# Design review: a nanobody against ribosomal protein uL22

The target was the bacterial large ribosomal subunit protein uL22: MQVRALARGVRMSPQKARLVVDAIRGRAAVEALAFLDTSPKAASEVVAKILRSALANAANNFSLNTDGMVVVTATADKGPTLPRRFRPRARGQAGVIEKKTTHITVVVSNDIEPTRRGYKRKPA

The starting binder was a 118-residue nanobody (VHH): QVQLVETGGGLVQAGGSLRLSCATSGFISDDNVLGWYRQAPGKERELVASITDEFIEIYADSVKGRFTISRDNAKNTISLEMNSLKPDDTAVYYCNIYDRSDPKERNWGQGTQVTVSS

The predicted pose of the binder on its target:
């Protein structure tokens, strides 16, 4: 059983988000949360919320035991670039600031063993 | 006493699209988790999609990339946009609201039938 959680248009660059999601892919979900909760990166807070939402849904809507779940997918894809100021573009103006966004996807599963270890499992 | 009314179901050919809407009679709060569920004949009710107060979207793998959930707190509505429909999507679709602190206490609508013909 897999549970997919998606946050669209997160205000961060895909490169920064990818560093965080790459660190949790293939790990036990409990260990991934422990890593994310101790990481100082801004992206870690967002990814932790997404992972918690996936686990809460697994427990509440699929009646799954979340203690054994593994992060089987963790991706950061480029979302739309948001303009900071909206107006007709004029050549040579330095006032246009583009804000990158990222779509972050986390999938957890109860039928796969962890493939990466670097964190201790926390008790629930 | 929250009431939920699903609309937008119907008959559609495979590959088609439908948009379901659910109106609630009560307030949608920050603690509410809103979702769409479905039940085919002889099967258990399953989550299709949910959306949290932080606008995190949860999807069943069976609807991956085809369905989109949204919420409009100002209108007290949730919606499910269903694209690339398959005969396997045939079911009664229910919307549901629950409080995150008490996820076992659920309020269900009467549902709307979605039938996808091949």
């Amino acid at each position: 059983m897999q549970v997919r959680a998606l946050a669209r248009g997160v205000r961060m660059s895909p490169q920064k988000a990818r560093l965080v999601v790459d660190a949790i892919r293939g790990r036990a979900a409990v260990e991934a949360l422990a890593f994310l909760d101790t990481s100082p990166k801004a992206a870690s807070e967002v990814v932790a919320k997404i992972l918690r939402s996936a686990l809460a849904n697994a427990a509440n809507n699929f009646s799954l035991n979340t203690d054994g779940m593994v992060v089987v997918t963790a991706t950061a894809d480029k979302g739309p670039t948001l303009p900071r100021r909206f107006r007709p573009r004029a050549r040579g103006q330095a006032g246009v600031i583009e804000k990158k966004t990222t779509h972050i996807t986390v999938v957890v599963s109860n039928d796969i063993e962890p493939t990466r270890r670097g964190y201790k499992r926390k008790p629930a | 006493q929250v009431q939920l009314v699903e609309t937008g179901g119907g008959l559609v050919q495979a590959g088609g699209s439908l948009r379901l809407s659910c109106a609630t009679s009560g307030f949608i709060s920050d603690d509410n988790v809103l979702g769409w569920y479905r039940q085919a004949p002889g099967k258990e009710r399953e989550l299709v999609a949910s959306i949290t107060d932080e606008f995190i979207e949860i999807y069943a793998d069976s609807v991956k990339g085809r369905f989109t959930i949204s919420r409009d707190n100002a209108k007290n509505t949730i919606s499910l946009e269903m694209n690339s429909l398959k005969p396997d999507d045939t079911a009664v679709y229910y919307c549901n609201i629950y409080d995150r602190s008490d996820p076992k206490e659920r309020n269900w609508g009467q549902g709307t039938q979605v039938t996808v013909s091949s």

All structures and binding effects described here were computed, and none was measured in a laboratory. Residues are numbered sequentially along each chain, not by an antibody scheme.

## The site

The site paired a target strand, Gln2 to Leu6, with a helix face running from Lys49 to Asn61. In the starting model, the binder's CDR2 lay along the strand, with backbone hydrogen bonds from Glu57 to target Leu6 and from Tyr59 to target Arg4. Binder Ile56 rested on the helix, and Ile58 spanned helix and strand. Binder Glu54, Glu57 and Asp61 formed salt bridges with target Lys49, Arg8 and Arg4, respectively. Framework residues Tyr37 and Leu47, with Pro103 and Arg106 of CDR3, gathered around target Asn60, Asn61 and Phe62.

Each variant was built on, and compared with, the best design at that point, called the parent sequence.

## CDR2 against the strand and helix

Were the binder to take on F55G and D99Y, the predicted result would be improved binding. Neither Phe55 in CDR2 nor Asp99 in CDR3 had held a steady contact with the target. Afterwards, Gly55 only grazed target Leu6, and Tyr99 still had no lasting partner, so the contacts did not explain the gain. Glycine may have eased the CDR2 turn, but neither change was tested alone. Both were carried forward.

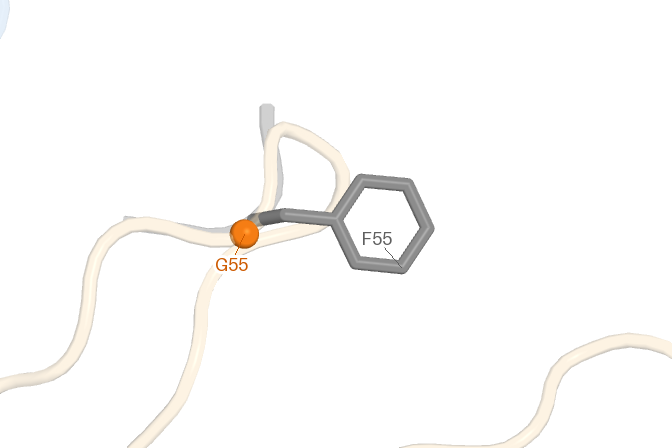
F55G, with no target residue near enough to draw; close-ups show the old side chain in gray, the new one in orange and target residues in blue. Each close-up shows one of several predicted models, with close polar atoms joined by dashes; the text counts only contacts that most of the models share.

I58V and Y59F were evaluated together, and this binder was predicted to bind more weakly than the parent sequence. Binder Ile58 had lain against target Ala5, Ser53 and Asn57, and the shorter valine no longer reached Ser53. Phe59 leaned on target Leu6 but lacked the backbone hydrogen bond that Tyr59 had made to Arg4. Packing was also lost between binder Ile56, Glu57 and Asp61 and target Ser53, Arg8 and Gln2, respectively, suggesting that the whole segment sat less snugly.

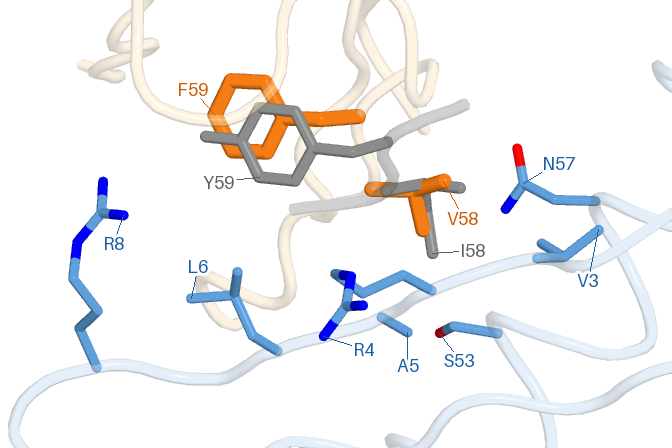
I58V and Y59F, with target Val3 to Leu6, Arg8, Ser53 and Asn57.

Predicted affinity for I58V alone was compromised. Valine again kept target Ala5 and Asn57 while giving up Ser53, and binder Asp61 again parted from target Gln2. This change was therefore enough to cause a loss without Y59F. Valine is one carbon smaller than isoleucine and probably filled the space between strand and helix less well.

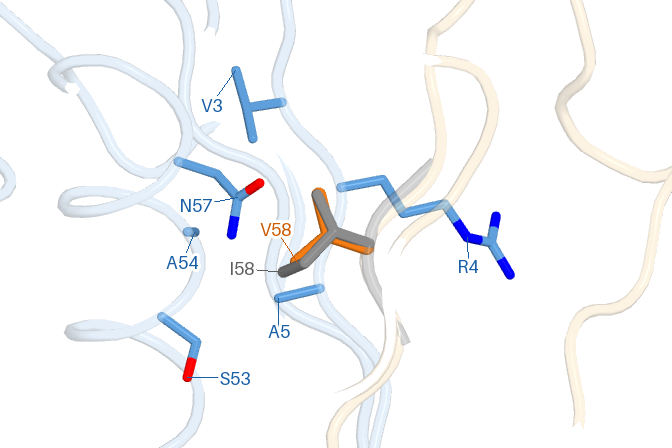
I58V among target Val3, Arg4, Ala5, Ser53, Ala54 and Asn57.

The I58P variant was set against the parent sequence, and its computed binding was far inferior. No reliable bound arrangement emerged, so there were no new contacts to compare with those of isoleucine. Proline restricts the backbone and lacks an amide hydrogen. Placed between binder Glu57 and Tyr59, it plausibly distorted the stretch that paired with the target strand.

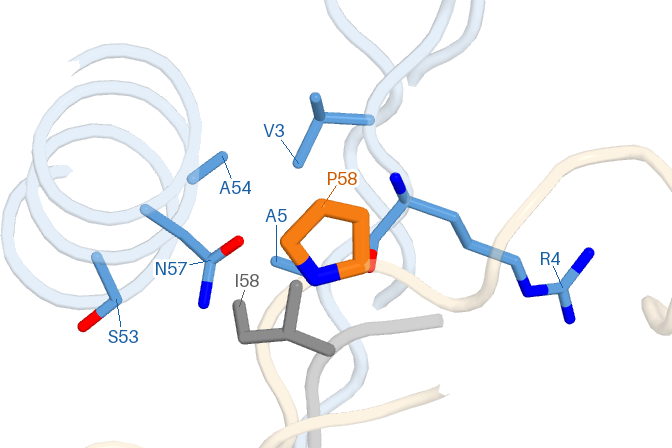
I58P laid onto the parent's pose, with target Val3 to Ala5, Ser53, Ala54 and Asn57.

Introducing G55R and I56W gave a steep decline in predicted binding, and the binder could not be placed with confidence. In the parent, Gly55 had brushed target Leu6, while Ile56 had nestled against target Lys49, Ile50 and Ser53. Tryptophan may have been too bulky for that surface, or arginine may have strained a turn suited to glycine. The two effects could not be separated.

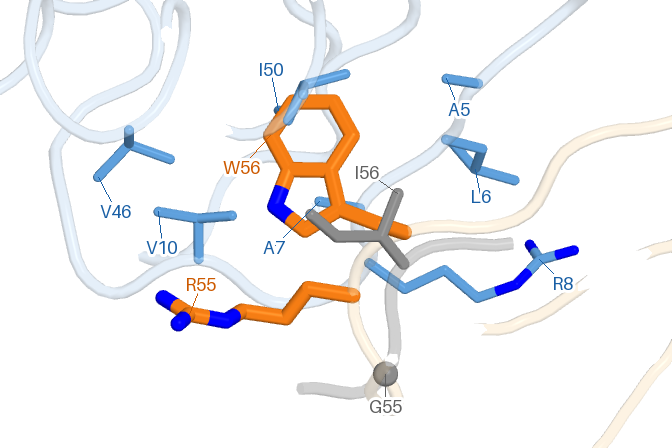
I56W and G55R laid onto the parent's pose, with target Ala5 to Arg8, Val10, Val46 and Ile50.

E54Q with Y59E weakened modelled binding. Binder Glu54 had formed a salt bridge with target Lys49, whereas neutral Gln54 made only glancing contact with it. Glu59 preserved the backbone hydrogen bond to target Arg4, and binder Lys64 came to rest against that arginine. The missing charge pair was a plausible cause, although this variant alone could not establish it.

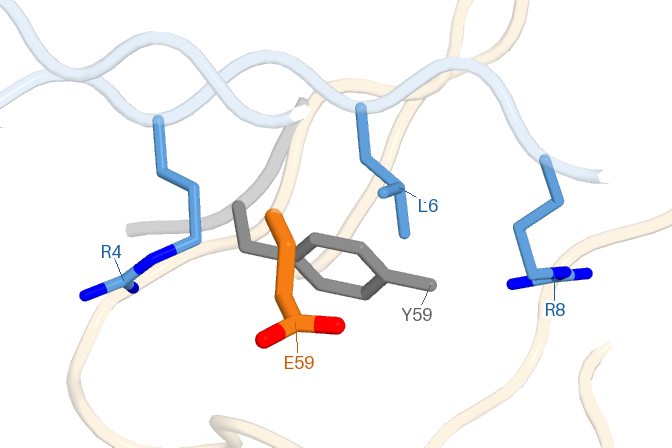
Y59E beside target Arg4, Leu6 and Arg8.

With I58T in the binder, the expected result was a large loss of binding. Threonine stayed against target Asn57 but lost both Ala5 and Ser53, so the side chain no longer linked strand to helix. It shares isoleucine's branching at the beta carbon but is shorter and carries a hydroxyl, which probably made it a poor partner for the methyl group of Ala5.

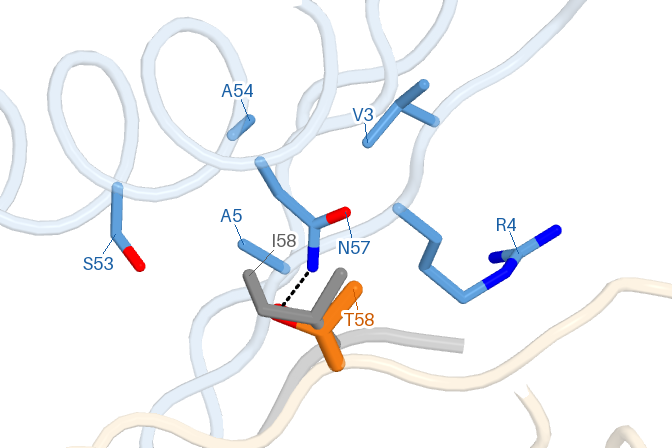
I58T with target Val3 to Ala5, Ser53, Ala54 and Asn57.

## Around the helix asparagines

Y98L, in CDR3, was evaluated next, and this binder was predicted to bind far more weakly than the parent sequence. Binder Tyr98 had only skimmed target Asn57, Asn60 and Asn61, yet with leucine no dependable complex was obtained. Such light contacts did not account for so large an effect. The aromatic ring may have supported CDR3 or the neighboring binder residues that faced the helix.

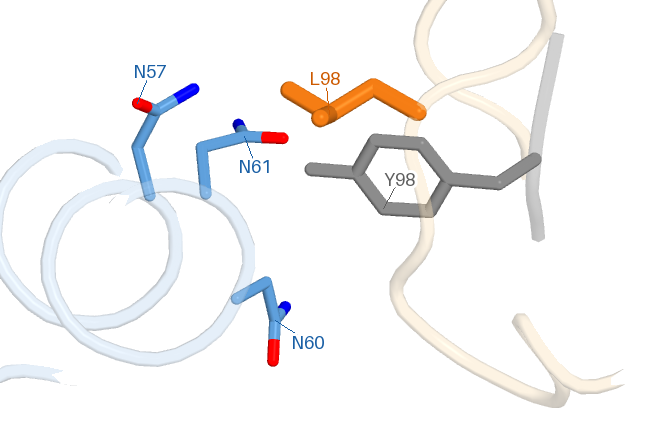
Y98L laid onto the parent's pose, with target Asn57, Asn60 and Asn61.

For I58S, back in CDR2, computed affinity was reduced. Serine exchanged isoleucine's packing on target Ala5, Ser53 and Asn57 for hydrogen bonds to Asn57 and the backbone of Arg4. Target Arg4 also gained a salt bridge with binder Asp61 and contact with Lys64, but lost its backbone bond to Tyr59. Binder Ser50 lost its hydrogen bond to target Asn57, and binder Leu47 came away from target Phe62. The new polar bonds may explain why serine cost less than threonine, but they did not make up for isoleucine.

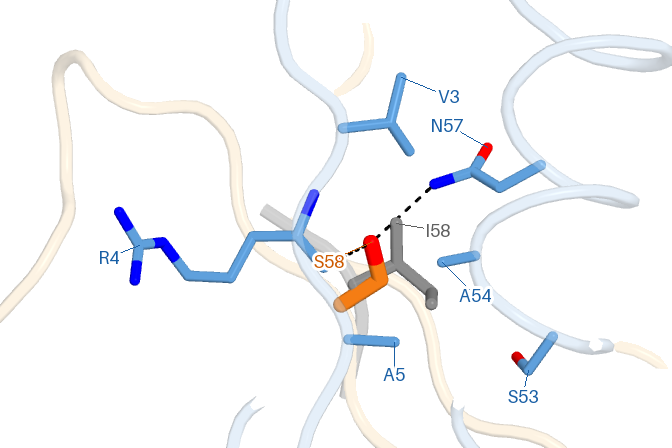
I58S with target Val3 to Ala5, Ser53, Ala54 and Asn57.

## The strand pairing and the adjacent helix face

The variant carrying I56L and Y59W was set against the parent sequence, and its predicted binding was far inferior. The model gave no trustworthy placement, leaving the fate of Ile56's helix contacts and Tyr59's bond to target Arg4 unknown. Leucine matches isoleucine in size but branches differently and may have fitted the helix poorly. Alternatively, tryptophan may have crowded the strand pairing. Neither could be singled out.

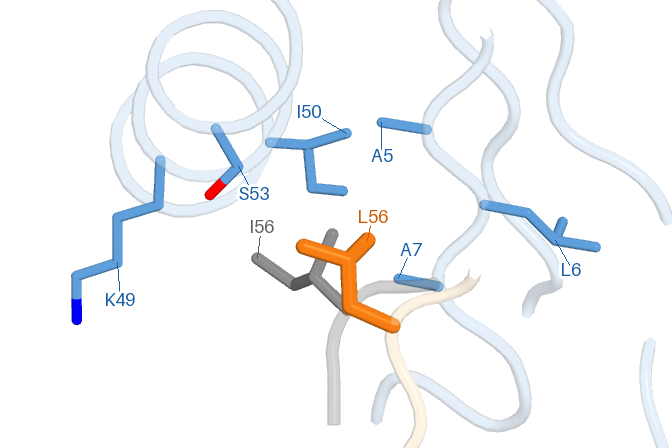
I56L with target Ala5, Leu6, Ala7, Lys49, Ile50 and Ser53.

Introducing Y59E alone gave essentially no shift in predicted binding, and the parent sequence was retained. The hydrogen bond to target Arg4 survived, as a backbone bond can when the side chain changes. Binder Lys64 gained contact with Arg4, while binder Leu47, Ser50 and Ile58 lost their links to target Asn61, Asn57 and Ser53, respectively. This pointed to E54Q as the likely source of the loss in the earlier pair. It also suggested that losing the Ser53 contact was not the whole explanation for I58V.

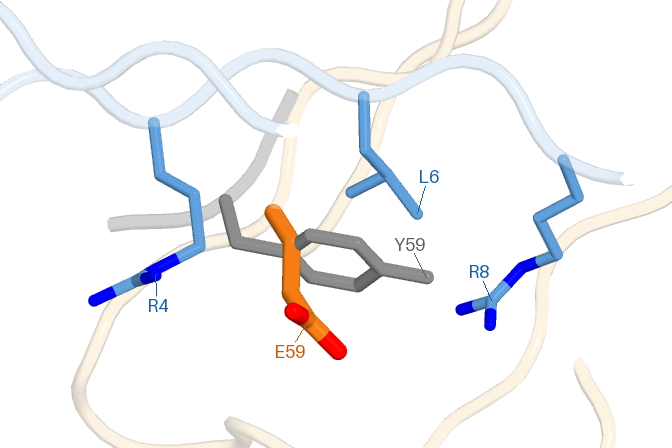
Y59E with target Arg4, Leu6 and Arg8.

Y98T greatly weakened modelled binding. Threonine made no lasting contact where binder Tyr98 had lightly met target Asn57, Asn60 and Asn61, and binder Asp61 lost touch with target Gln2. Both a hydrophobic and a polar replacement had now fared badly, which suggested that tyrosine's size or ring mattered more than its direct contacts implied.

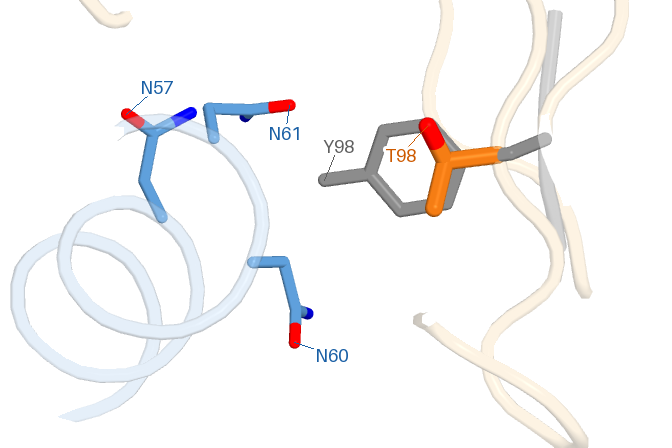
Y98T with target Asn57, Asn60 and Asn61.

When the binder took on T52N, the predicted result was an improvement in binding. This CDR2 position made only marginal contact with target Ser53, both as threonine and as asparagine, so the contacts offered no explanation. Asparagine may have helped the loop hold its bound shape. The change joined F55G and D99Y in the parent sequence.

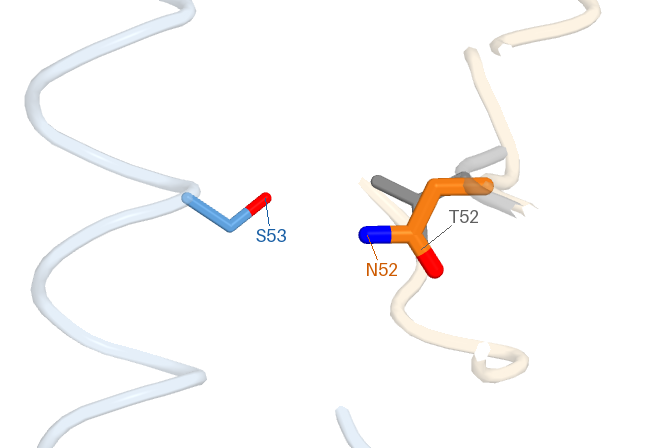
T52N beside target Ser53.

Y59I was evaluated on that new parent, and this binder was predicted to bind more strongly. Ile59 kept the backbone hydrogen bond to target Arg4. Nearby, binder Ile58 gained packing against target Val3 and binder Asp61 gained a salt bridge with Arg4, while binder Leu47 drew away from target Asn61 and Phe62. Isoleucine may have seated this segment more closely along the target strand. Y59I was carried forward.

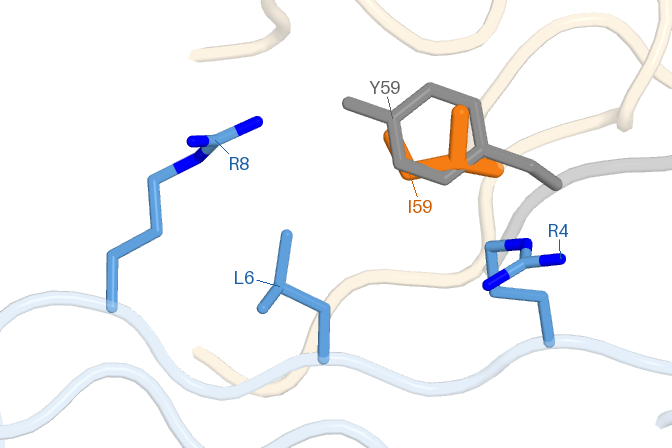
Y59I with target Arg4, Leu6 and Arg8.

Predicted affinity for I59T was compromised relative to the Ile59 parent. The backbone bond to target Arg4 remained, and the contacts revealed no cause. Both residues are beta-branched and suit strands, so that property alone seemed insufficient. Isoleucine's particular size and nonpolar shape may have mattered, although the tolerance of glutamate in place of tyrosine argued against a simple rule about polarity.

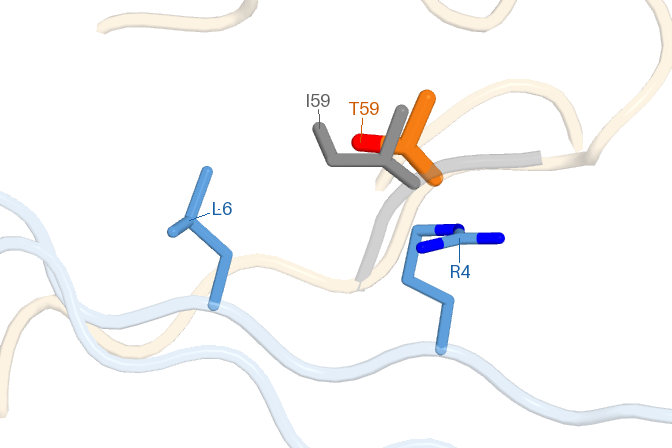
I59T with target Arg4 and Leu6.

## The whole interface

The best design carried T52N, F55G, Y59I and D99Y: QVQLVETGGGLVQAGGSLRLSCATSGFISDDNVLGWYRQAPGKERELVASINDEGIEIIADSVKGRFTISRDNAKNTISLEMNSLKPDDTAVYYCNIYYRSDPKERNWGQGTQVTVSS

It was predicted to bind far better than the starting nanobody, and its interface was modelled with confidence.

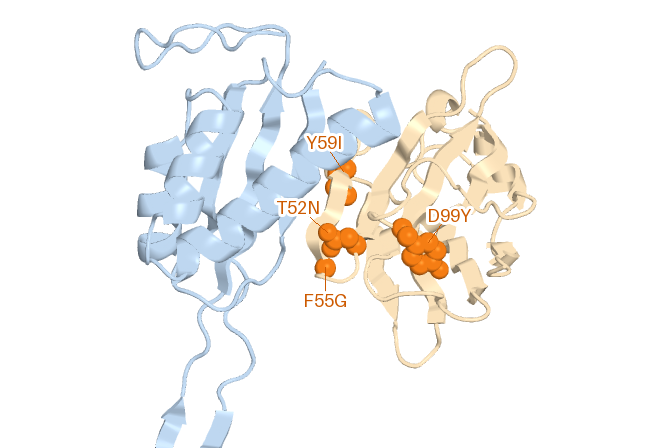
The final complex, with the target in pale blue, the binder in pale orange and side chains that differ from the start as orange spheres.

The predictions favored a CDR2 whose backbone paired with target Arg4 and Leu6 through binder positions 59 and 57. They preferred isoleucine at 58, which finally lay against target Val3, Ala5 and Asn57, and at 59. Binder Ile56 covered the helix, though it was never varied alone. Acidic side chains at 54, 57 and 61 met target Lys49, Arg8 and Arg4, with indirect support for keeping the charge at 54. Binder Tyr37, Pro103 and Arg106 held the region of target Asn60 and Asn61 and remained untested.

The predictions also favored Tyr98, Asn52 and the pair Gly55 and Tyr99 in the binder, despite their faint or absent target contacts. They disfavored smaller or polar residues and proline at 58, leucine or threonine at 98, threonine in place of Ile59, and the combinations G55R with I56W and I56L with Y59W.